Student: The target is immunity protein 8 of a polymorphic toxin system from Gammaproteobacteria: MYARVKNIMSPDLDYGSFPDDPENCCVLIEVEIGPSESKGAEVFSFEVVTPAVVKSLPAPSWLRGYLLLPEFSWAGIEEAVNNLVAQCTGSDWGEVSNKLSRTLGWEFEGYEPHAT

The starting binder is an antibody Fv: VH: QVQLQESGPGLVKPSETLSLTCTVSGGSVLARGAHLGWIRQPPGKGLEWIGSIQLGPITSYNPSLKSRVTISVDTSKNQFSLKMNSMTAADTAVYYCARTPDYSESSREYRPRHAFAYWGQGTLVTVSS VL: QSALTQPPSVSGAPGQRVAISCTGSSANIGARSYVHWYQQLPRTAPKLLIYGNSYRASGVPDRFSGSQSGTSASLVITGLQPEDEADYFCQSRDSSLQAIVFGTGTKVTVL

Predicted complex (target, then binder):
Amino acid sequence: MYARVKNIMSPDLDYGSFPDDPENCCVLIEVEIGPSESKGAEVFSFEVVTPAVVKSLPAPSWLRGYLLLPEFSWAGIEEAVNNLVAQCTGSDWGEVSNKLSRTLGWEFEGYEPHAT
Amino acid sequence: QVQLQESGPGLVKPSETLSLTCTVSGGSVLARGAHLGWIRQPPGKGLEWIGSIQLGPITSYNPSLKSRVTISVDTSKNQFSLKMNSMTAADTAVYYCARTPDYSESSREYRPRHAFAYWGQGTLVTVSS
Amino acid sequence: QSALTQPPSVSGAPGQRVAISCTGSSANIGARSYVHWYQQLPRTAPKLLIYGNSYRASGVPDRFSGSQSGTSASLVITGLQPEDEADYFCQSRDSSLQAIVFGTGTKVTVL
Repeated sequence: MYARVKNIMSPDLDYGSFPDDPENCCVLIEVEIGPSESKGAEVFSFEVVTPAVVKSLPAPSWLRGYLLLPEFSWAGIEEAVNNLVAQCTGSDWGEVSNKLSRTLGWEFEGYEPHAT
Repeated sequence: QVQLQESGPGLVKPSETLSLTCTVSGGSVLARGAHLGWIRQPPGKGLEWIGSIQLGPITSYNPSLKSRVTISVDTSKNQFSLKMNSMTAADTAVYYCARTPDYSESSREYRPRHAFAYWGQGTLVTVSS
Repeated sequence: QSALTQPPSVSGAPGQRVAISCTGSSANIGARSYVHWYQQLPRTAPKLLIYGNSYRASGVPDRFSGSQSGTSASLVITGLQPEDEADYFCQSRDSSLQAIVFGTGTKVTVL
């Protein structure tokens, strides 16, 4: 099974626009990703960060869910997401989405059925 | 449990600088995904966002206030602060500090961008001679 | 000034349904910015009620619901209770201003 990016957006920016300082930013990106052969998709997320922001993070920090770019770029985001999705294959959607969620934030992440 | 507490003067003279501090407990001011905001409410009026800070250096400000507002973080005290220059009577309001959830608290679906889940009690700042 | 317009007041009897509109623009609600809703009881801080257009915050009864369509959002209270008498504010982000904007506020009165 192959996945495909269905949509890329940010709740904080219009697609194609830029943050105030493209070299010093942390921007939430949401991507809709689903099976290539169907209309369905699930929402995944990550934050684009620049080197200056990474330097200011508490240390030590694990960096899952960040995409490091030298500066904010929609083209760079699209390339990185498409490359990641192309590498995440599996026998069914459950396997593919688990692989994606190792790198990206997943809309069902943190659900604890036992805790309810 | 994340808790917020404003501190600072309740009275400021016209033309002077307001300085407020918010102490955060139960969560780091640098926690990933958290936005730390200042919101004010003039008596009997609505809410006005002043500005927010994330990850220490990343600030955003209400464009109408940007020229006179500074928000900063003191990681050693787990606090964030508001400075507002050139205060006038129109700046008399209750000032709230607020915080969004961080990524440890919710799934992506429940991780609201700029949804302030945690608020301080508010502090009235009166601008008067 | 706020970019989001709400009716100044709405009212209903206990058990009835009230709806609060939040009207924005293509630069905020119409740009897929999430809408959040806050309840403010008298002399208290605002409390997050609905986030991400339609998700209830922890402890919020299911009689509160939110929705978004086009450049507008709506908060609906079904089964209106006396304790629901409060001010309600919507919030979104405006991409052209790169700023958080609140609605003008709506007072809900329970008759």

How does it sit?

Tutor: All structures and binding changes here are computed predictions, unconfirmed by measurement. H: and L: mark the heavy and light chains, each numbered sequentially; target residues have no prefix.

H:R32, H:R108 and H:R113 form salt bridges with E47, E30 and D12, respectively. H:L55 and H:I58 cover a hydrophobic patch of C25, C26, V53 and L57, while CDR-L3 hydrogen-bonds to D14 and the backbones of D12 and F18.

Student: H:I58 rests against C25, C26 and V53, H:R108 pairs with E30, and H:E109 grazes E107. I can only afford improvements. Does H:I58->W with H:R108->E and H:E109->F qualify?

Tutor: It doesn't; predicted binding falls sharply, and no reliable pose emerges. Tryptophan may crowd the patch and glutamate may repel E30, but their effects aren't separated.

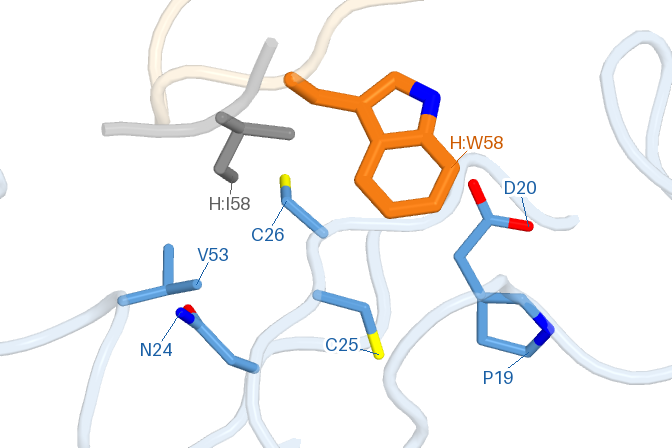
H:I58->W near target C25, C26 and V53, with the old side chain gray, the new orange and target residues blue. Here and below, any dashes link polar atoms that lie close in one sampled model; some don't hold up in repeat predictions, and the text doesn't count them.

Student: What would you expect from H:L30->M, which replaces a contact with P58, alongside H:I58->W and H:R108->P?

Tutor: Probably far weaker binding than the start, and the modelled placement is again uncertain. Both variants introduce tryptophan and remove H:R108, making either suspect. Proline might also distort CDR-H3.

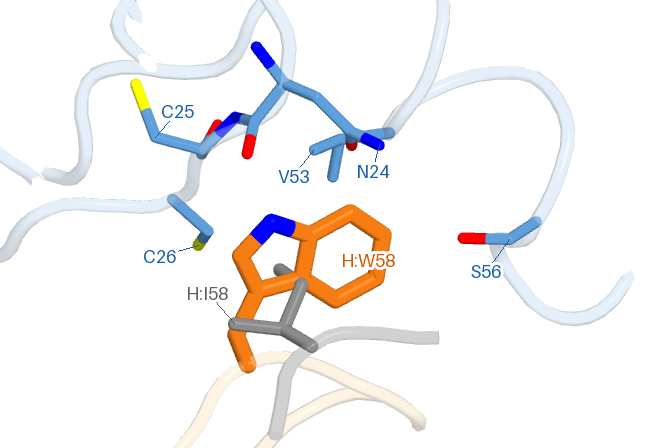
H:I58->W near target C25, C26, V53 and S56.

Student: H:L55 touches C26 and L57, L:S33 has no stable partner, and L:R93 hydrogen-bonds to D12's backbone. How would binding shift with H:L55->V, L:S33->N and L:R93->V?

Tutor: It is predicted to weaken greatly. There is no dependable structure to inspect, though the shorter valines may fail to reach two separate contact sites.

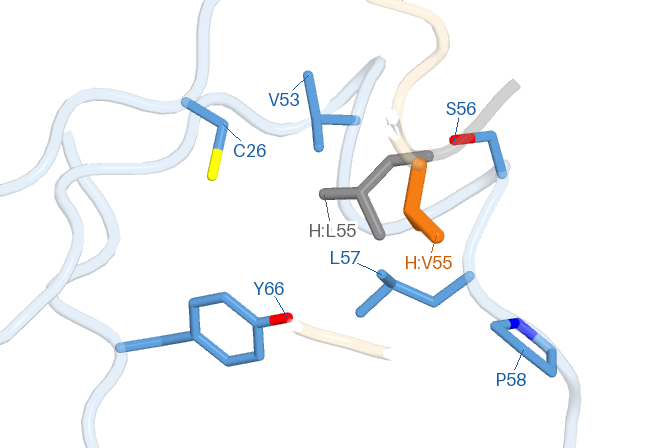
H:L55->V, overlaid on the earlier pose, near target C26, V53 and L57.

Student: H:R113 lies against P11 and L28 besides pairing with D12. Would ordering H:R113->Q give me a better binder?

Tutor: No, a predicted equivalent. Glutamine loses the salt bridge but contacts D12 and L28, suggesting that this charge is dispensable. The start remains our reference.

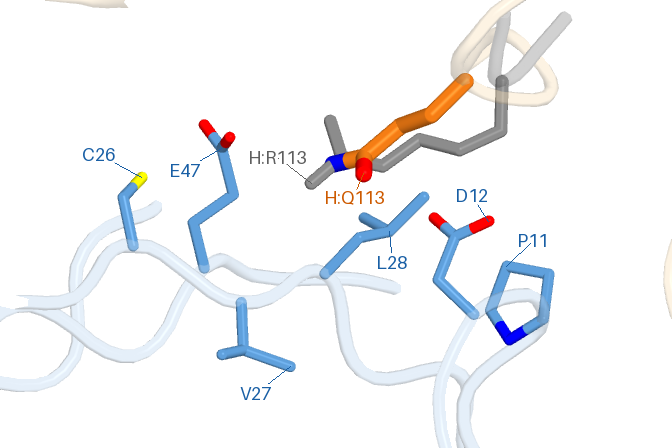
H:R113->Q near target P11, D12 and L28.

Student: Were the binder to carry only L:R93->Y, at that D12 contact, how would it fare?

Tutor: Better than the reference, by prediction, so we keep it. Tyrosine preserves both the packing and the backbone hydrogen bond at D12. The pose shifts, with L:Q98 gaining L13 and H:R108 leaving E107. The ring may seat CDR-L3 more favorably while retaining a reach that valine lacks.

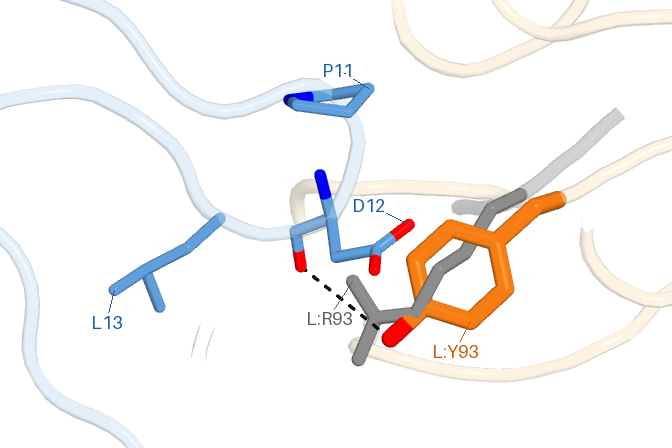
L:R93->Y near target P11, D12 and L13.

Student: H:I58 covers the hydrophobic patch, H:Y103 hydrogen-bonds to E47, and H:Y110 has no lasting contact. Does H:I58->N with H:Y103->T and H:Y110->M merit my budget?

Tutor: It doesn't; computed binding drops steeply. In a shifted pose, asparagine retains only C25, and neither threonine nor methionine engages. Polarity at the patch and the lost E47 bond could both contribute.

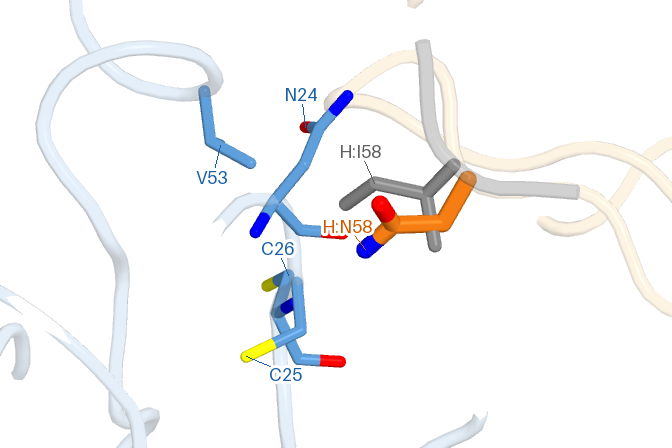
H:I58->N near target C25, C26 and V53.

Student: L:Y55 makes no consistent contact. What should L:Y55->N do to binding, if anything?

Tutor: Probably nothing, according to the prediction. Asparagine is equally unengaged, which may explain it, and the reference stands.

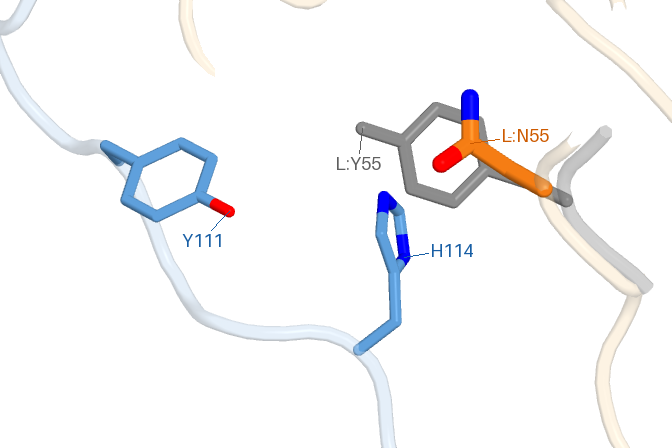
L:Y55->N with target Y111 and H114.

Student: H:P57 now lies against V53 and S56, while H:S107 and H:E109 lack steady partners. How would binding shift with H:P57->T, H:S107->G and H:E109->Y?

Tutor: It is predicted to strengthen, and all three join the reference. The backbone of H:T57 hydrogen-bonds to N24, and H:Y109 meets F108 and Y111. H:G107 stays unengaged, and H:Y103 loses its packing against E47. The new bond and aromatic contacts plausibly help, but no substitution earns individual credit.

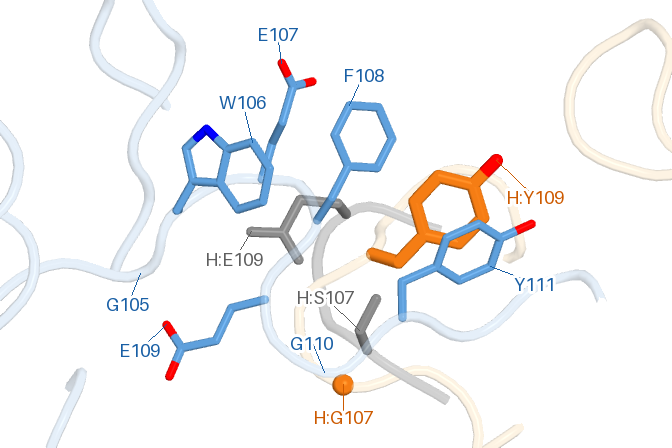
H:E109->Y and H:S107->G beside target residues G105 to Y111.

Student: H:H35 has no regular target contact. Would ordering H:H35->Y improve on what I have?

Tutor: No, expect an equivalent binder, so histidine stays. Tyrosine only brushes D12, apparently too lightly to matter.

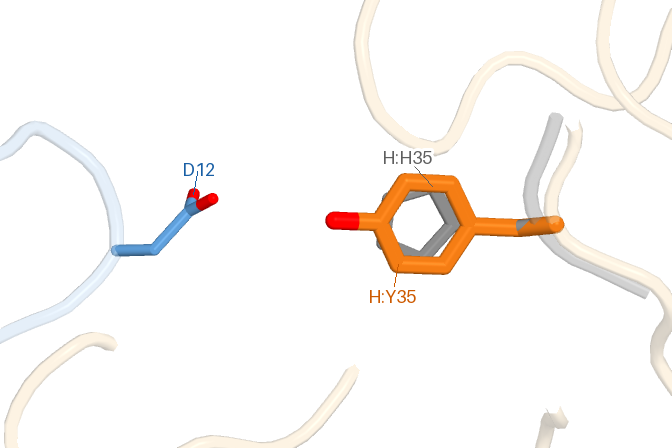
H:H35->Y near target D12.

Student: H:Y109 contacts F108 and Y111. L:S95 and L:Q98 both touch L13, and hydrogen-bond to D14 and F18's backbone, respectively. How would a variant with H:Y109->W, L:S95->H and L:Q98->N fare?

Tutor: Worse than the reference, as modelled. Tryptophan keeps Y111 but loses F108. Histidine still bonds to D14 and asparagine switches to D20, yet both leave L13, and a salt bridge between H:K66 and D20 disappears. The new contacts seemingly cannot repay those losses.

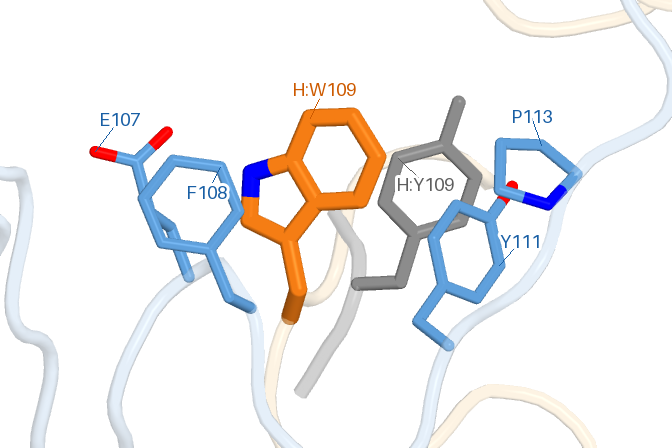
H:Y109->W near target F108 and Y111.

Student: H:R32 pairs with E47 and hydrogen-bonds to Y66 and R64's backbone; H:Y110 and H:R111 currently hold nothing steadily. Is H:R32->G with H:Y110->Q and H:R111->K worth paying for?

Tutor: It isn't; predicted binding goes down. Glycine abandons that network, lysine finds no partner, and H:L30 loses P58. Hydrogen bonds appear from H:Q110 to S45 and L:S33 to P11's backbone, as do salt bridges from H:R113 to E47 and L:R32 to E32. A decline despite these gains suggests that H:R32 is hard to replace.

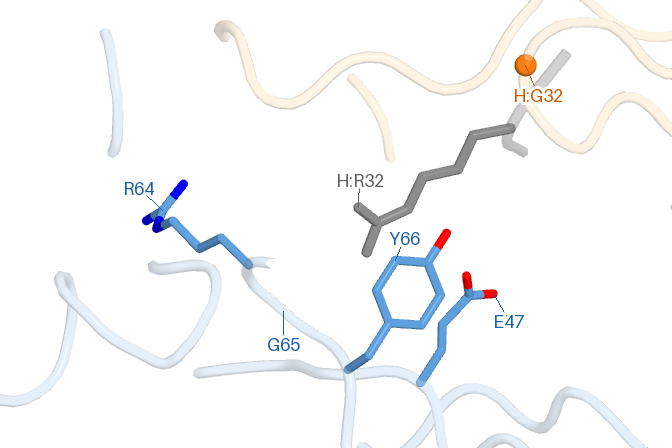
H:R32->G near target E47, R64, G65 and Y66.

Student: Framework residue L:Y51 has no persistent contact. What do you expect from L:Y51->F?

Tutor: Probably no change in computed binding, so tyrosine stays. Phenylalanine doesn't engage either, and the hydroxyl seems unimportant in this pose.

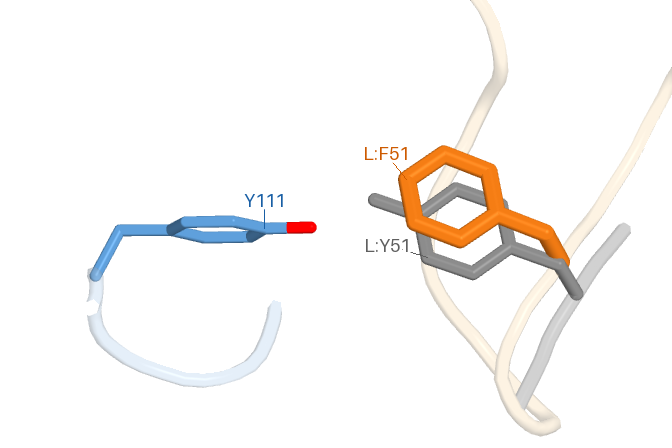
L:Y51->F with target Y111.

Student: H:I58 still touches C25, C26 and V53, L:S96 skims D14, and L:I100 is unengaged. How would binding respond to H:I58->V, L:S96->H and L:I100->V?

Tutor: It is expected to strengthen, making this variant the reference. Histidine hydrogen-bonds to D14, while L:V100 remains unengaged. H:V58 keeps only C25, but H:Q54 now rests against C26 and bonds to its backbone. Those new bonds may explain the gain. Asparagine at H:58 also keeps only C25, so any advantage of valine may lie in its nonpolar character, though neither is tested alone.

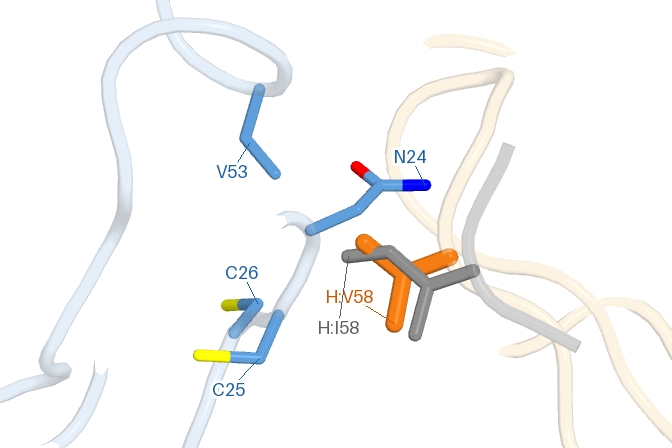
H:I58->V near target C25, C26 and V53.

Student: In this reference, H:S106 touches Y111, L:Y51 meets Y111 and P113, and L:S95 contacts D12 and L13 while bonding to D14. Would ordering H:S106->V, L:Y51->L and L:S95->G get me a better binder?

Tutor: No, a far worse one by prediction. The binder adopts a different pose, where valine and leucine have no stable contacts and glycine just grazes D14. Loosening two regions together may undo the earlier arrangement.

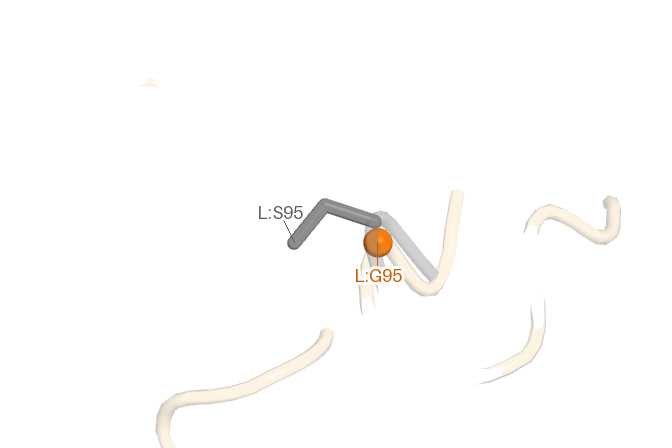
L:S95->G, with the old binder overlaid on the new pose and no target residue close enough to draw.

Student: H:L55 covers C26, V53 and L57, H:R108 now only brushes E109, and L:Y51 meets Y111 and P113. Were the binder to carry H:L55->G, H:R108->T and L:Y51->L, how would it compare?

Tutor: Likely worse than the reference, the prediction says. Only glancing contacts remain at these positions: glycine with S56, threonine with W106, E109 and G110, and leucine with P113. H:V58 gains N24, while H:Y109 loses G105. Lost packing at H:55 and L:51 is a plausible cause.

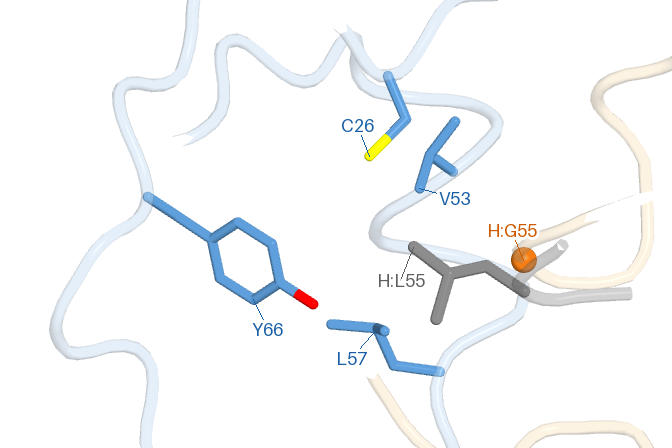
H:L55->G near target C26, V53 and L57.

Student: Which design is best overall?

Tutor: The one carrying H:P57->T, H:I58->V, H:S107->G, H:E109->Y, L:R93->Y, L:S96->H and L:I100->V. It has a confidently modelled interface and is predicted to bind far better than the start: VH: QVQLQESGPGLVKPSETLSLTCTVSGGSVLARGAHLGWIRQPPGKGLEWIGSIQLGTVTSYNPSLKSRVTISVDTSKNQFSLKMNSMTAADTAVYYCARTPDYSESGRYYRPRHAFAYWGQGTLVTVSS VL: QSALTQPPSVSGAPGQRVAISCTGSSANIGARSYVHWYQQLPRTAPKLLIYGNSYRASGVPDRFSGSQSGTSASLVITGLQPEDEADYFCQSYDSHLQAVVFGTGTKVTVL

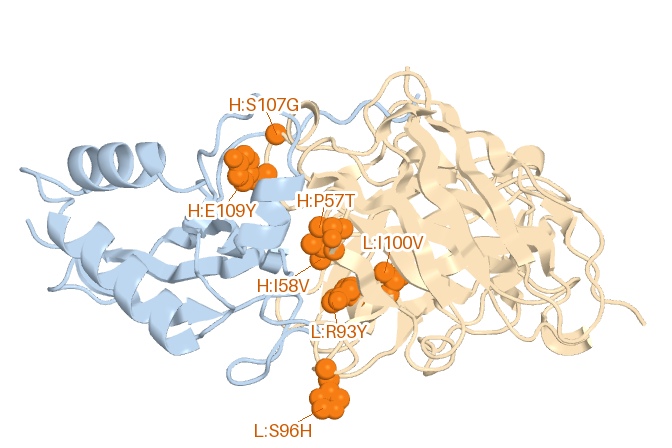
The final complex, with the target pale blue, the binder pale orange and side chains that differ from the start as orange spheres.

Student: So what does this target want from a binder?

Tutor: The predictions favor moderately sized aliphatic residues at H:55 and H:58 over the hydrophobic patch, flanked by hydrogen bonds from H:Q54 and H:T57. Along D12 to F18, they favor tyrosine at L:93, the only gain traced to a single substitution, and the hydrogen-bonding side chains of L:S95, L:H96 and L:Q98.

Arginine suits the acidic strands, with H:R32 at E47 and L:R32 at E30 and E32, although glutamine can stand in for H:R113. Tyrosines at H:109 and L:51 supply packing along G105 to P113.

The predictions disfavor variants that put tryptophan or asparagine at H:58, shorten H:L55, strip the side chain from H:R32 or L:S95, or trade the ring at L:51 for leucine. The same goes for glutamate or proline at H:108 while it faces E30. Each warning comes from combined substitutions, so the blame on any one position remains tentative.